# A helical minibinder and its mutants against a CheW-like domain

The starting design was an 82-residue minibinder that laid its third and fourth helices against the target, a bacterial CheW-like domain-containing protein. All structures here were computed, and every verdict on binding was predicted from a modelled interface rather than measured.

Starting design: NIRRLIKVLKFLKKILESMIKNGSDEYKEYLIESFEELAEETEDEEVKKQLKIIRNLLKKGQYHFALIFLKGFIKVLEEELQ

Target: MSETTLDQLLARRSEAGQEIVNVDEKTVKLVIFEIGPQRFAFHGEHIREILAQADVFFVPGCPPSLEGVINVRGDIESVIRLHEMLHLPVDDSTSSPLILLGRGGGISSGIRVDRVVEVADVTQGSIQPPPVTLSEHMRPLVLGVLRFQEVPVTLLDLDRIFTDYARGLG

Predicted starting complex, target first:
């Protein structure tokens, strides 16, 4: 490519950048969290609340992924673990009080997580499409990937997670 | 009587499954009232607790989780018959 062609491309990029400036910076709020050593995110609009201390009432007869129920200011909420759905190893020695209260696909539930890294606004352009190397089970659950503070983060589809969980009935 | 309770719960389960399949709220209040009456009739505190959990999920319109808990409860009751 000649230098003249490169200059033309850079000028066009400057004009596109100016047009982009007339549109608000497109950011999206993410709730970034960990399960085991892996980092995930949900869109912040799907997370109603982050609970740090909640007593989960165990309910026998349910699948292992259904931890039980919690009382949030008089309202009942289920609490689920995503380990089976995400094919993550279950580590019984790990205990975390953190629950993400989510809503997706017309379904409301808490999700047990090991740590909340941050609630952050990221640019939509920093979110890359799902990698083609994703396993078959992960492919429908992933909206994209990004790097946050130099660490890879997998952006999950809460609508799909909740509808798939409900249809699989745990 | 556990056998009678299981029969009633399986009937209510079929209604709940139909509501989920059709995307309908048509029997929401009937289901809520049914679980309320069952909870009031039982003296077993653990059974009452399970019935109230299902009722409360129905009140919130969380039919999928209500069905999951109902299936689990029926399974536990059937195991107690053996």
């Amino acid at each position: 490519m000649s230098e003249t062609t490169l200059d033309q491309l850079l000028a066009r990029r400057s004009e596109a950048g100016q047009e982009i400036v007339n549109v608000d910076e497109k950011t999206v709020k993410l709730v970034i969290f960990e399960i085991g050593p892996q980092r995930f995110a949900f869109h912040g609009e799907h997370i109603r609340e982050i609970l740090a201390q909640a007593d989960v009432f165990f309910v026998p007869g349910c699948p292992p992924s259904l931890e039980g129920v919690i009382n949030v200011r008089g309202d009942i909420e289920s609490v689920i673990r995503l380990h089976e759905m995400l094919h993550l190893p279950v580590d019984d020695s790990t205990s975390s009080p953190l629950i993400l209260l989510g809503r997706g696909g017309g379904i409301s539930s808490g999700i047990r997580v090991d740590r909340v890294v941050e609630v952050a606004d990221v640019t939509q352009g920093s979110i890359q499409p799902p990698p083609v190397t994703l396993s078959e089970h992960m492919r429908p659950l992933v909206l994209g990937v990004l790097r946050f503070q130099e660490v890879p983060v997998t952006l999950l589809d809460l609508d799909r997670i909740f509808t798939d969980y409900a249809r699989g009935l745990g | 009587n556990i056998r009678r309770l299981i029969k009633v719960l399986k009937f209510l389960k079929k209604i709940l499954e139909s509501m989920i399949k059709n995307g309908s709220d048509e029997y929401k209040e009937y289901l809520i009232e049914s679980f309320e009456e069952l909870a009031e009739e039982t003296e077993d505190e653990e059974v009452k607790k399970q019935l109230k959990i299902i009722r409360n999920l129905l009140k919130k319109g969380q039919y999928h989780f209500a069905l999951i808990f109902l299936k689990g409860f029926i399974k536990v009751l059937e195991e107690e018959l053996q």

Along the binder's third helix, Lys49 and Ile53 rested on target Phe57, and Ile53 also reached target Val69. Binder Ile53, Asn56, Leu57 and Lys60 gathered around target Ile76, with Lys60 hydrogen bonding to its backbone and forming a salt bridge to target Glu77. In the following loop, Gln62 bonded to the backbone of target Ser108.

From the fourth helix, Phe65 settled among target residues including Ile107 and Tyr165, while Phe69 met target Val59, Cys62, Leu66 and Val69. Binder His64, Ile68 and Val76 touched target Ala166, Leu169 and Pro60, respectively. This design was the first parent, the best design so far, from which mutants were made.

## Lys60 to Gly

With Lys60 changed to Gly, affinity was predicted to stay about where it was, so the parent remained. Glycine gave up the hydrogen bond to target Ile76 and the salt bridge to Glu77, and binder Lys49 and Ile53 lost some packing. Lysine's bonds apparently brought little net gain, as often happens where water competes for polar groups.

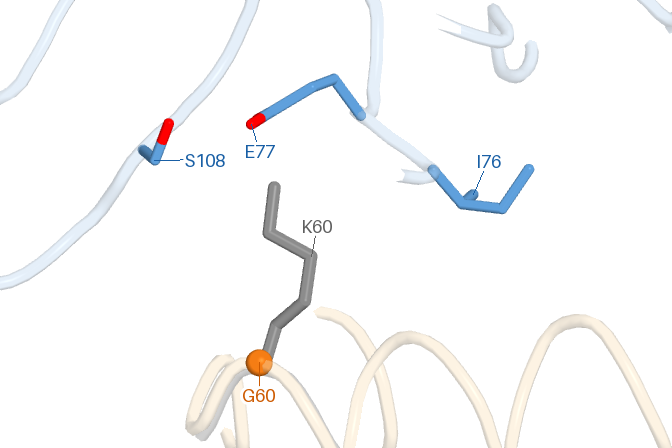
Binder Lys60 to Gly, with the old side chain in gray, the new residue in orange and target Ile76, Glu77 and Ser108 in blue. The close-ups each come from a single predicted structure, whose polar contacts are dashed; the text counts only contacts that most of the models share.

## Ile53 to Tyr

In predicted binding, the Ile53 to Tyr mutant was severely impaired, and it was dropped. Isoleucine had fitted among target Phe57, Val69 and Ile76, whereas the mutant could not be placed reliably on the target. A long ring with a polar tip may have been too much for that hydrophobic space.

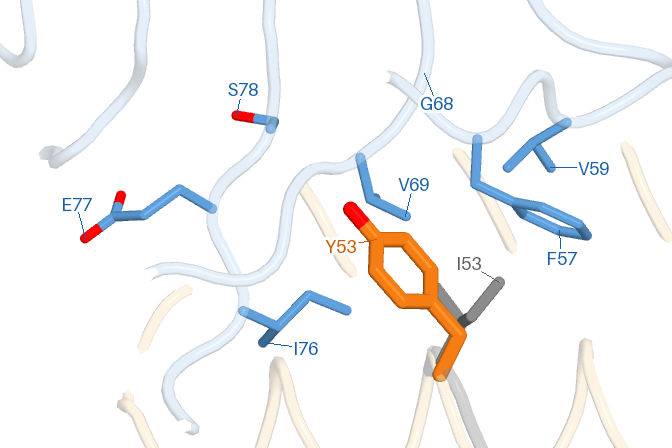
Binder Ile53 to Tyr, overlaid on the parent's pose, with target residues including Phe57, Val69 and Ile76.

## Lys49 to Ile

Here Lys49 to Ile raised predicted binding, and the mutant became the parent. Both side chains reached from the third helix to target Phe57. The gain probably lay in the quality of that contact, since a branched hydrocarbon can cover an aromatic ring without bringing a charge or immobilizing a long, flexible chain.

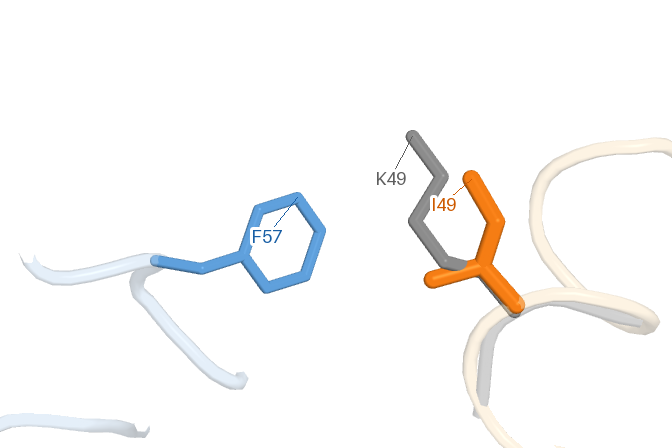
Binder Lys49 to Ile beside target Phe57.

## Gln50 to Leu

When Gln50 became Leu, the complex was expected to form about as readily, and the change was not kept. Glutamine had only grazed target Phe57, Val59 and Pro60. Leucine made firmer contact with Val59, but binder Ile53 and Lys60 lost their packing against target Ile76, perhaps cancelling the benefit.

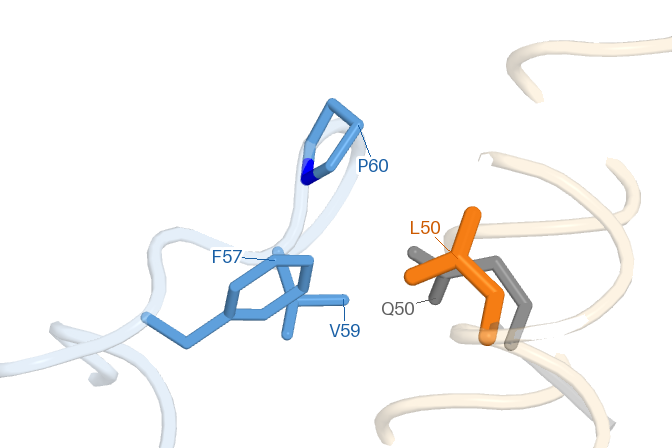
Binder Gln50 to Leu with target Phe57, Val59 and Pro60.

## Gln50 to Arg

With Gln50 changed to Arg, affinity was predicted to increase, and this mutant took over as parent. Arginine lay against target Pro60 and hydrogen bonded to its backbone, although binder Lys60 lost its packing on target Ile76. The longer side chain plausibly brought a donor within reach of a carbonyl that glutamine had not engaged and leucine could not.

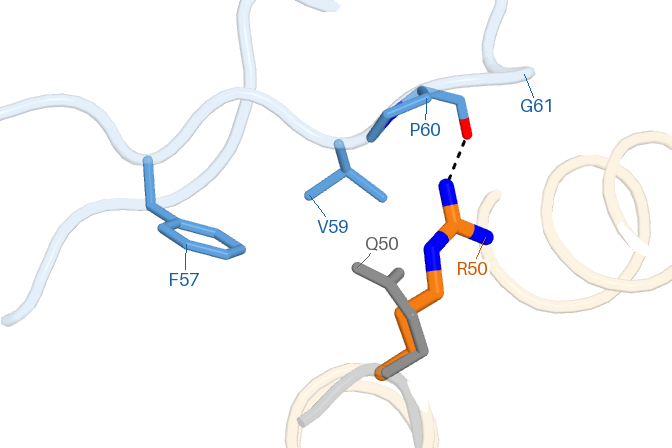
Binder Gln50 to Arg with target Phe57, Val59, Pro60 and Gly61.

## Lys60 to Trp

The Lys60 to Trp mutant was greatly weakened in modelled binding and was set aside. Lysine had bonded to target Ile76 and Glu77, but with tryptophan no dependable arrangement of the complex emerged. Because glycine had been tolerated, the bulk of the ring was a likelier cause than the missing lysine.

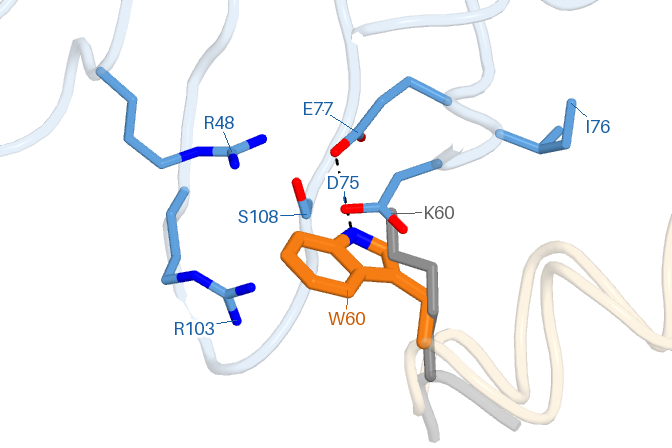
Binder Lys60 to Trp with target residues including Asp75, Ile76 and Glu77.

## Lys52 to Glu

Lys52 to Glu strengthened predicted binding and was carried forward. Neither residue at this third-helix position made lasting contact with the target. Nearby, however, binder Asn56 gained hydrogen bonds to the backbones of target Gly74 and Ile76, and binder Lys60 met target Asp75. The charge reversal may have acted indirectly, through electrostatics or the seating of the helix.

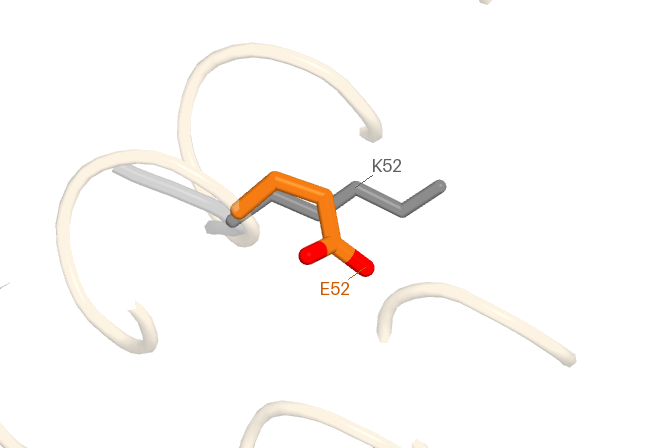
Binder Lys52 to Glu, with no target residue near enough to draw.

## Lys7 to Arg and Leu57 to Glu

After Lys7 to Arg and Leu57 to Glu together, the complex was expected to form more readily, and both changes entered the parent. Position 7, in the first helix, stayed out of the interface. Leu57 had leaned on target Ile76, whereas glutamate only brushed target Ser78.

Elsewhere, binder Arg50, His64 and Phe65 gained contacts with target Val59, Arg167 and Ala166, respectively, while contacts with target Gly74 and Asp75 and some packing at Ser108 disappeared. This suggested a small resettling of the interface, for which neither change could be credited alone.

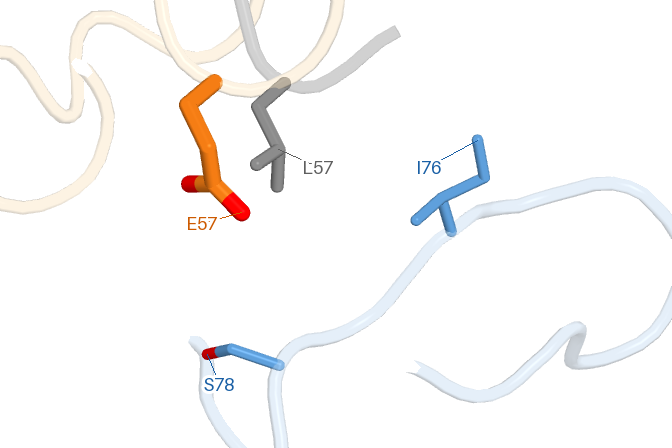
Binder Leu57 to Glu with target Ile76 and Ser78.

## Gly72 to Ile

With Gly72 changed to Ile, affinity was predicted to fall sharply, so glycine stayed. This spot on the fourth helix had skimmed the target loop of Pro60, Gly61 and Cys62. Isoleucine pressed against the latter two, but binder Arg50, Ile68 and Phe69 lost contact with target Val59, Pro63 and Ser78, respectively. The added side chain probably wedged the surfaces apart.

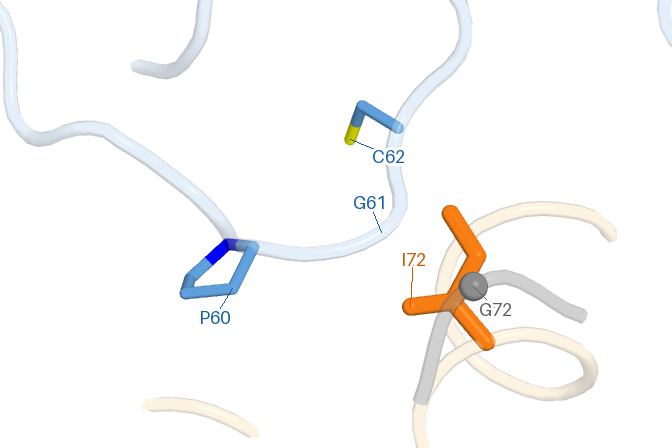
Binder Gly72 to Ile with target Pro60, Gly61 and Cys62.

## Val76 to Arg

In computed binding, the Val76 to Arg mutant was impaired, and the parent stood. Valine had rested on target Pro60, which arginine hardly engaged. A compact hydrophobic group seemed a better match for the proline ring from this part of the fourth helix.

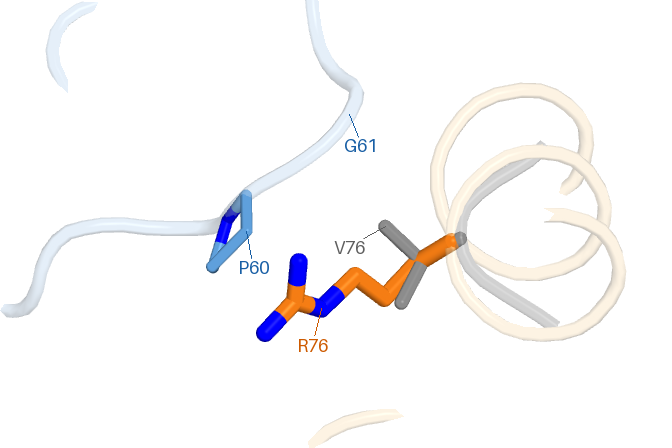
Binder Val76 to Arg with target Pro60 and Gly61.

## Phe65 to Gln and Val76 to Ile

Here Phe65 to Gln with Val76 to Ile lowered predicted binding drastically, and neither was kept. Phe65 had touched target Ser78, Ile107, Ser109, Tyr165 and Ala166, and Val76 had covered target Pro60, but the mutant found no convincing placement. Losing the ring was the more obvious suspect, although the pair did not separate the two effects.

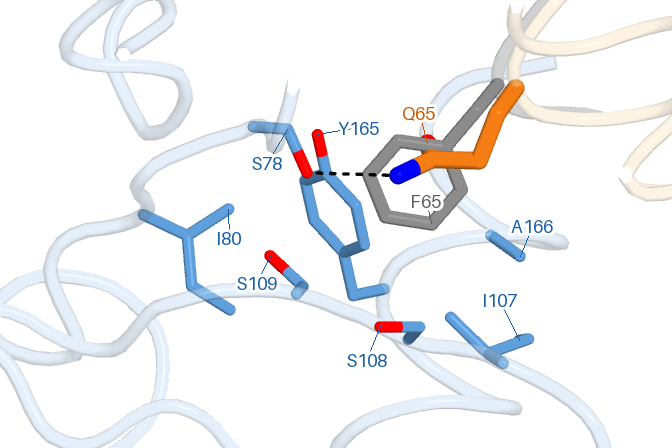
Binder Phe65 to Gln with target residues including Ile107, Tyr165 and Ala166.

## Asn56 to Met

Once Asn56 became Met, the modelled complex formed about as readily as before, leaving the parent in place. A hydrogen bond to the backbone of target Ile76 gave way to packing against the same residue, and binder Leu67 and Lys71 picked up contacts with target Gly170. The exchange appeared roughly even.

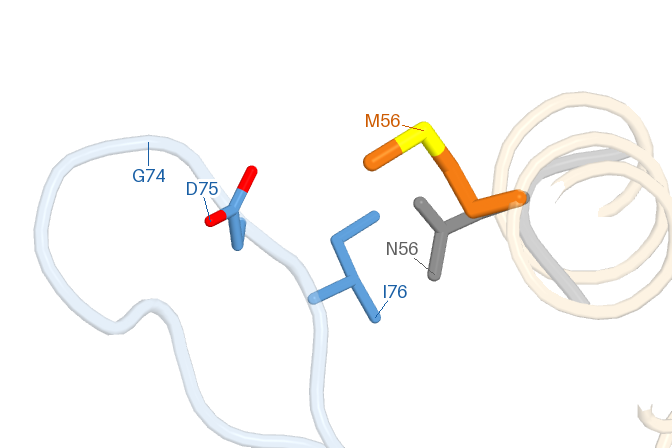
Binder Asn56 to Met with target Gly74, Asp75 and Ile76.

## Val8 to Ile

With Val8 changed to Ile, affinity was expected to hold steady, and valine was retained. Neither side chain engaged the target from the first helix, so the extra carbon presumably mattered little to the interface.

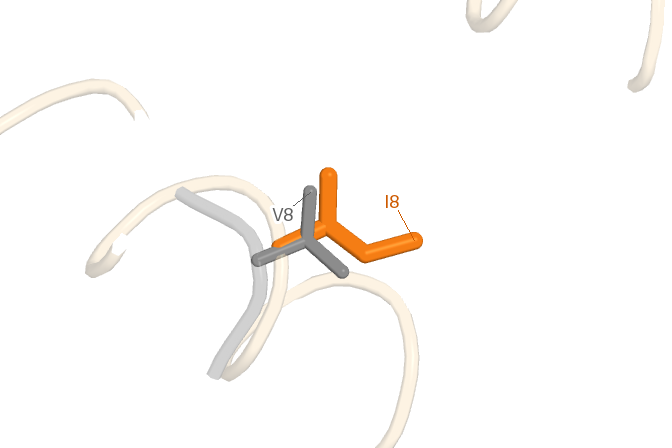
Binder Val8 to Ile, with no target residue close enough to show.

## Gln62 to Ile

The Gln62 to Ile mutant was far poorer in predicted binding and was discarded. In the parent, this loop residue touched target Ile107 and hydrogen bonded to the backbone of Ser108. Isoleucine preserved the packing but lost the bond, while binder Arg50 shifted its packing from target Val59 to Pro60. The bond may have anchored the binder's loop to the target strand.

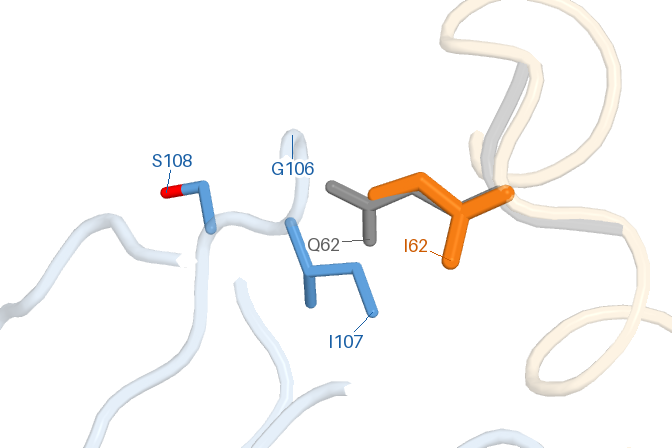
Binder Gln62 to Ile with target Gly106, Ile107 and Ser108.

## Lys60 to Met and Phe69 to Gln

Together, Lys60 to Met and Phe69 to Gln cut predicted binding steeply, and the parent was unchanged. Lys60 had bonded to target Ile76 and Glu77, and Phe69 had nestled among target Val59, Cys62, Leu66, Val69 and Ser78. The mutant's position on the target was uncertain. A polar amide probably suited that oily patch poorly, but methionine was not tested alone and could have contributed.

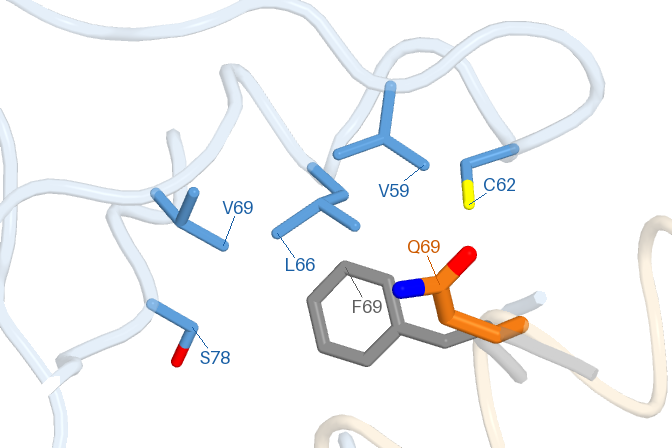
Binder Phe69 to Gln with target Val59, Cys62, Leu66, Val69 and Ser78.

## Arg50 to Val

When Arg50 became Val, the complex was predicted to form less readily, so arginine stayed. Valine lost both the packing on target Val59 and the bond to the Pro60 backbone, and binder Phe65 slipped off target Ala166. As with glutamine and leucine, the result suggested that this position rewarded long reach combined with a hydrogen bond donor.

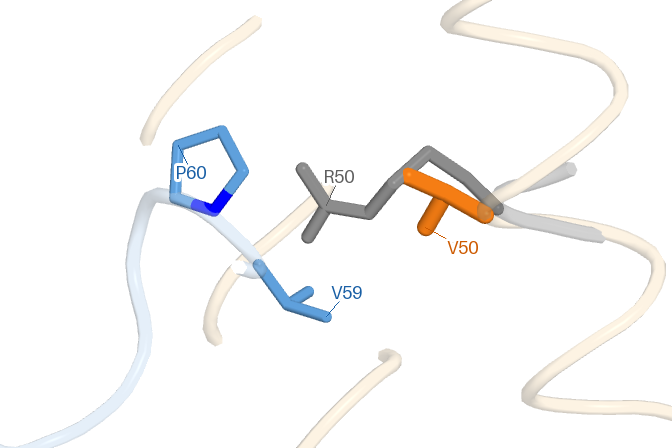
Binder Arg50 to Val with target Val59 and Pro60.

## Gln62 to Lys

With Gln62 changed to Lys, predicted affinity dropped a long way, and the mutant was rejected. Lysine still bonded to the backbone of target Ser108 and added a bond to Ser78. Yet both it and binder Phe65 lost contact with target Ile107, and binder Phe69 left target Ser78, although Phe65 gained target Leu169. Hydrogen bonding alone thus seemed insufficient, and glutamine's shape and neutrality probably mattered too.

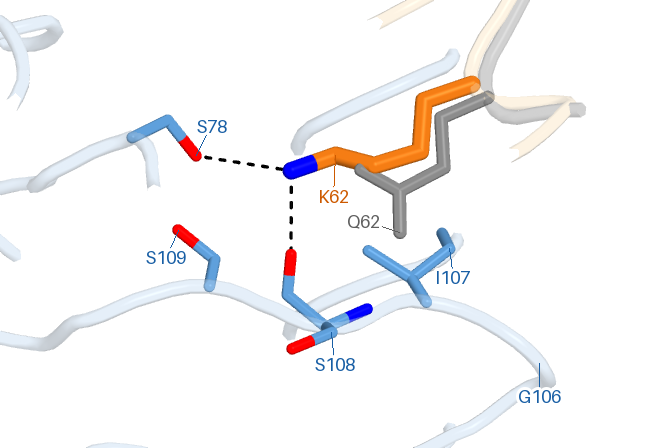
Binder Gln62 to Lys with target residues including Ser78, Ile107 and Ser108.

## Phe65 to His

In modelled binding, the Phe65 to His mutant was heavily impaired, and phenylalanine remained. Histidine held on to target Ala166 but lost Ser78, Ile107, Ser109 and Tyr165. The smaller, more polar ring apparently could not fill the site.

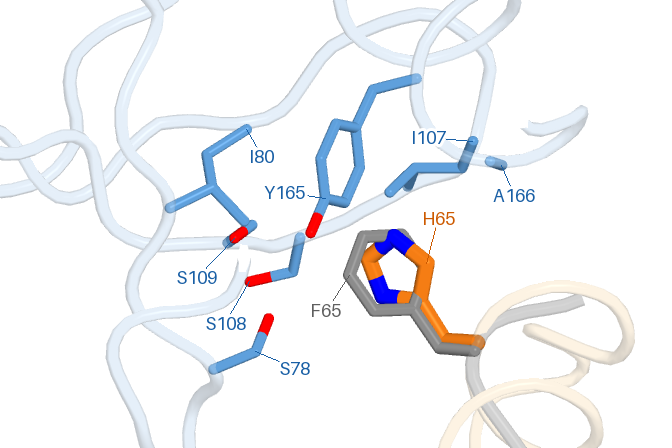
Binder Phe65 to His with target residues including Ser78, Ile107, Tyr165 and Ala166.

## The final design and what the target favored

The best design carried Lys7 to Arg, Lys49 to Ile, Gln50 to Arg, Lys52 to Glu and Leu57 to Glu. It was predicted to bind far better than the start, with a confidently modelled interface.

Final design: NIRRLIRVLKFLKKILESMIKNGSDEYKEYLIESFEELAEETEDEEVKIRLEIIRNELKKGQYHFALIFLKGFIKVLEEELQ

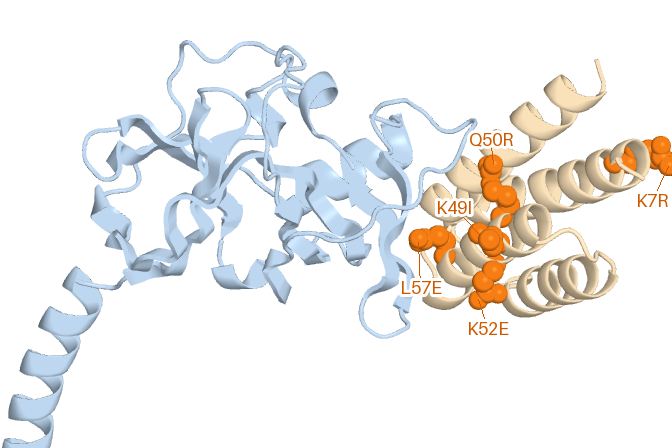
The whole final complex, with the target in pale blue, the binder in pale orange and side chains that differ from the start as orange spheres.

The predictions favored a hydrophobic center, with binder Phe65 against target Ile107 and Tyr165, and binder Phe69 on the patch around target Val59 and Leu66, although Phe69 was changed only as part of a pair. Around it, they preferred branched hydrophobic side chains: Ile49 and Ile53 on target Phe57, and Val76 on target Pro60.

They also favored polar residues that both packed against the target and bonded to its backbone, namely Arg50 at target Val59 and Pro60, and Gln62 at target Ile107 and Ser108. Binder Glu52 helped without direct contact, and Arg7 and Glu57 were supported only jointly. Binder position 56 tolerated methionine and position 60 glycine.

The changes to avoid, by these predictions, were large rings at binder positions 53 and 60, bulk in place of Gly72, polar replacements for Phe65, Val76 and probably Phe69, a short side chain at 50, and isoleucine or lysine in place of Gln62.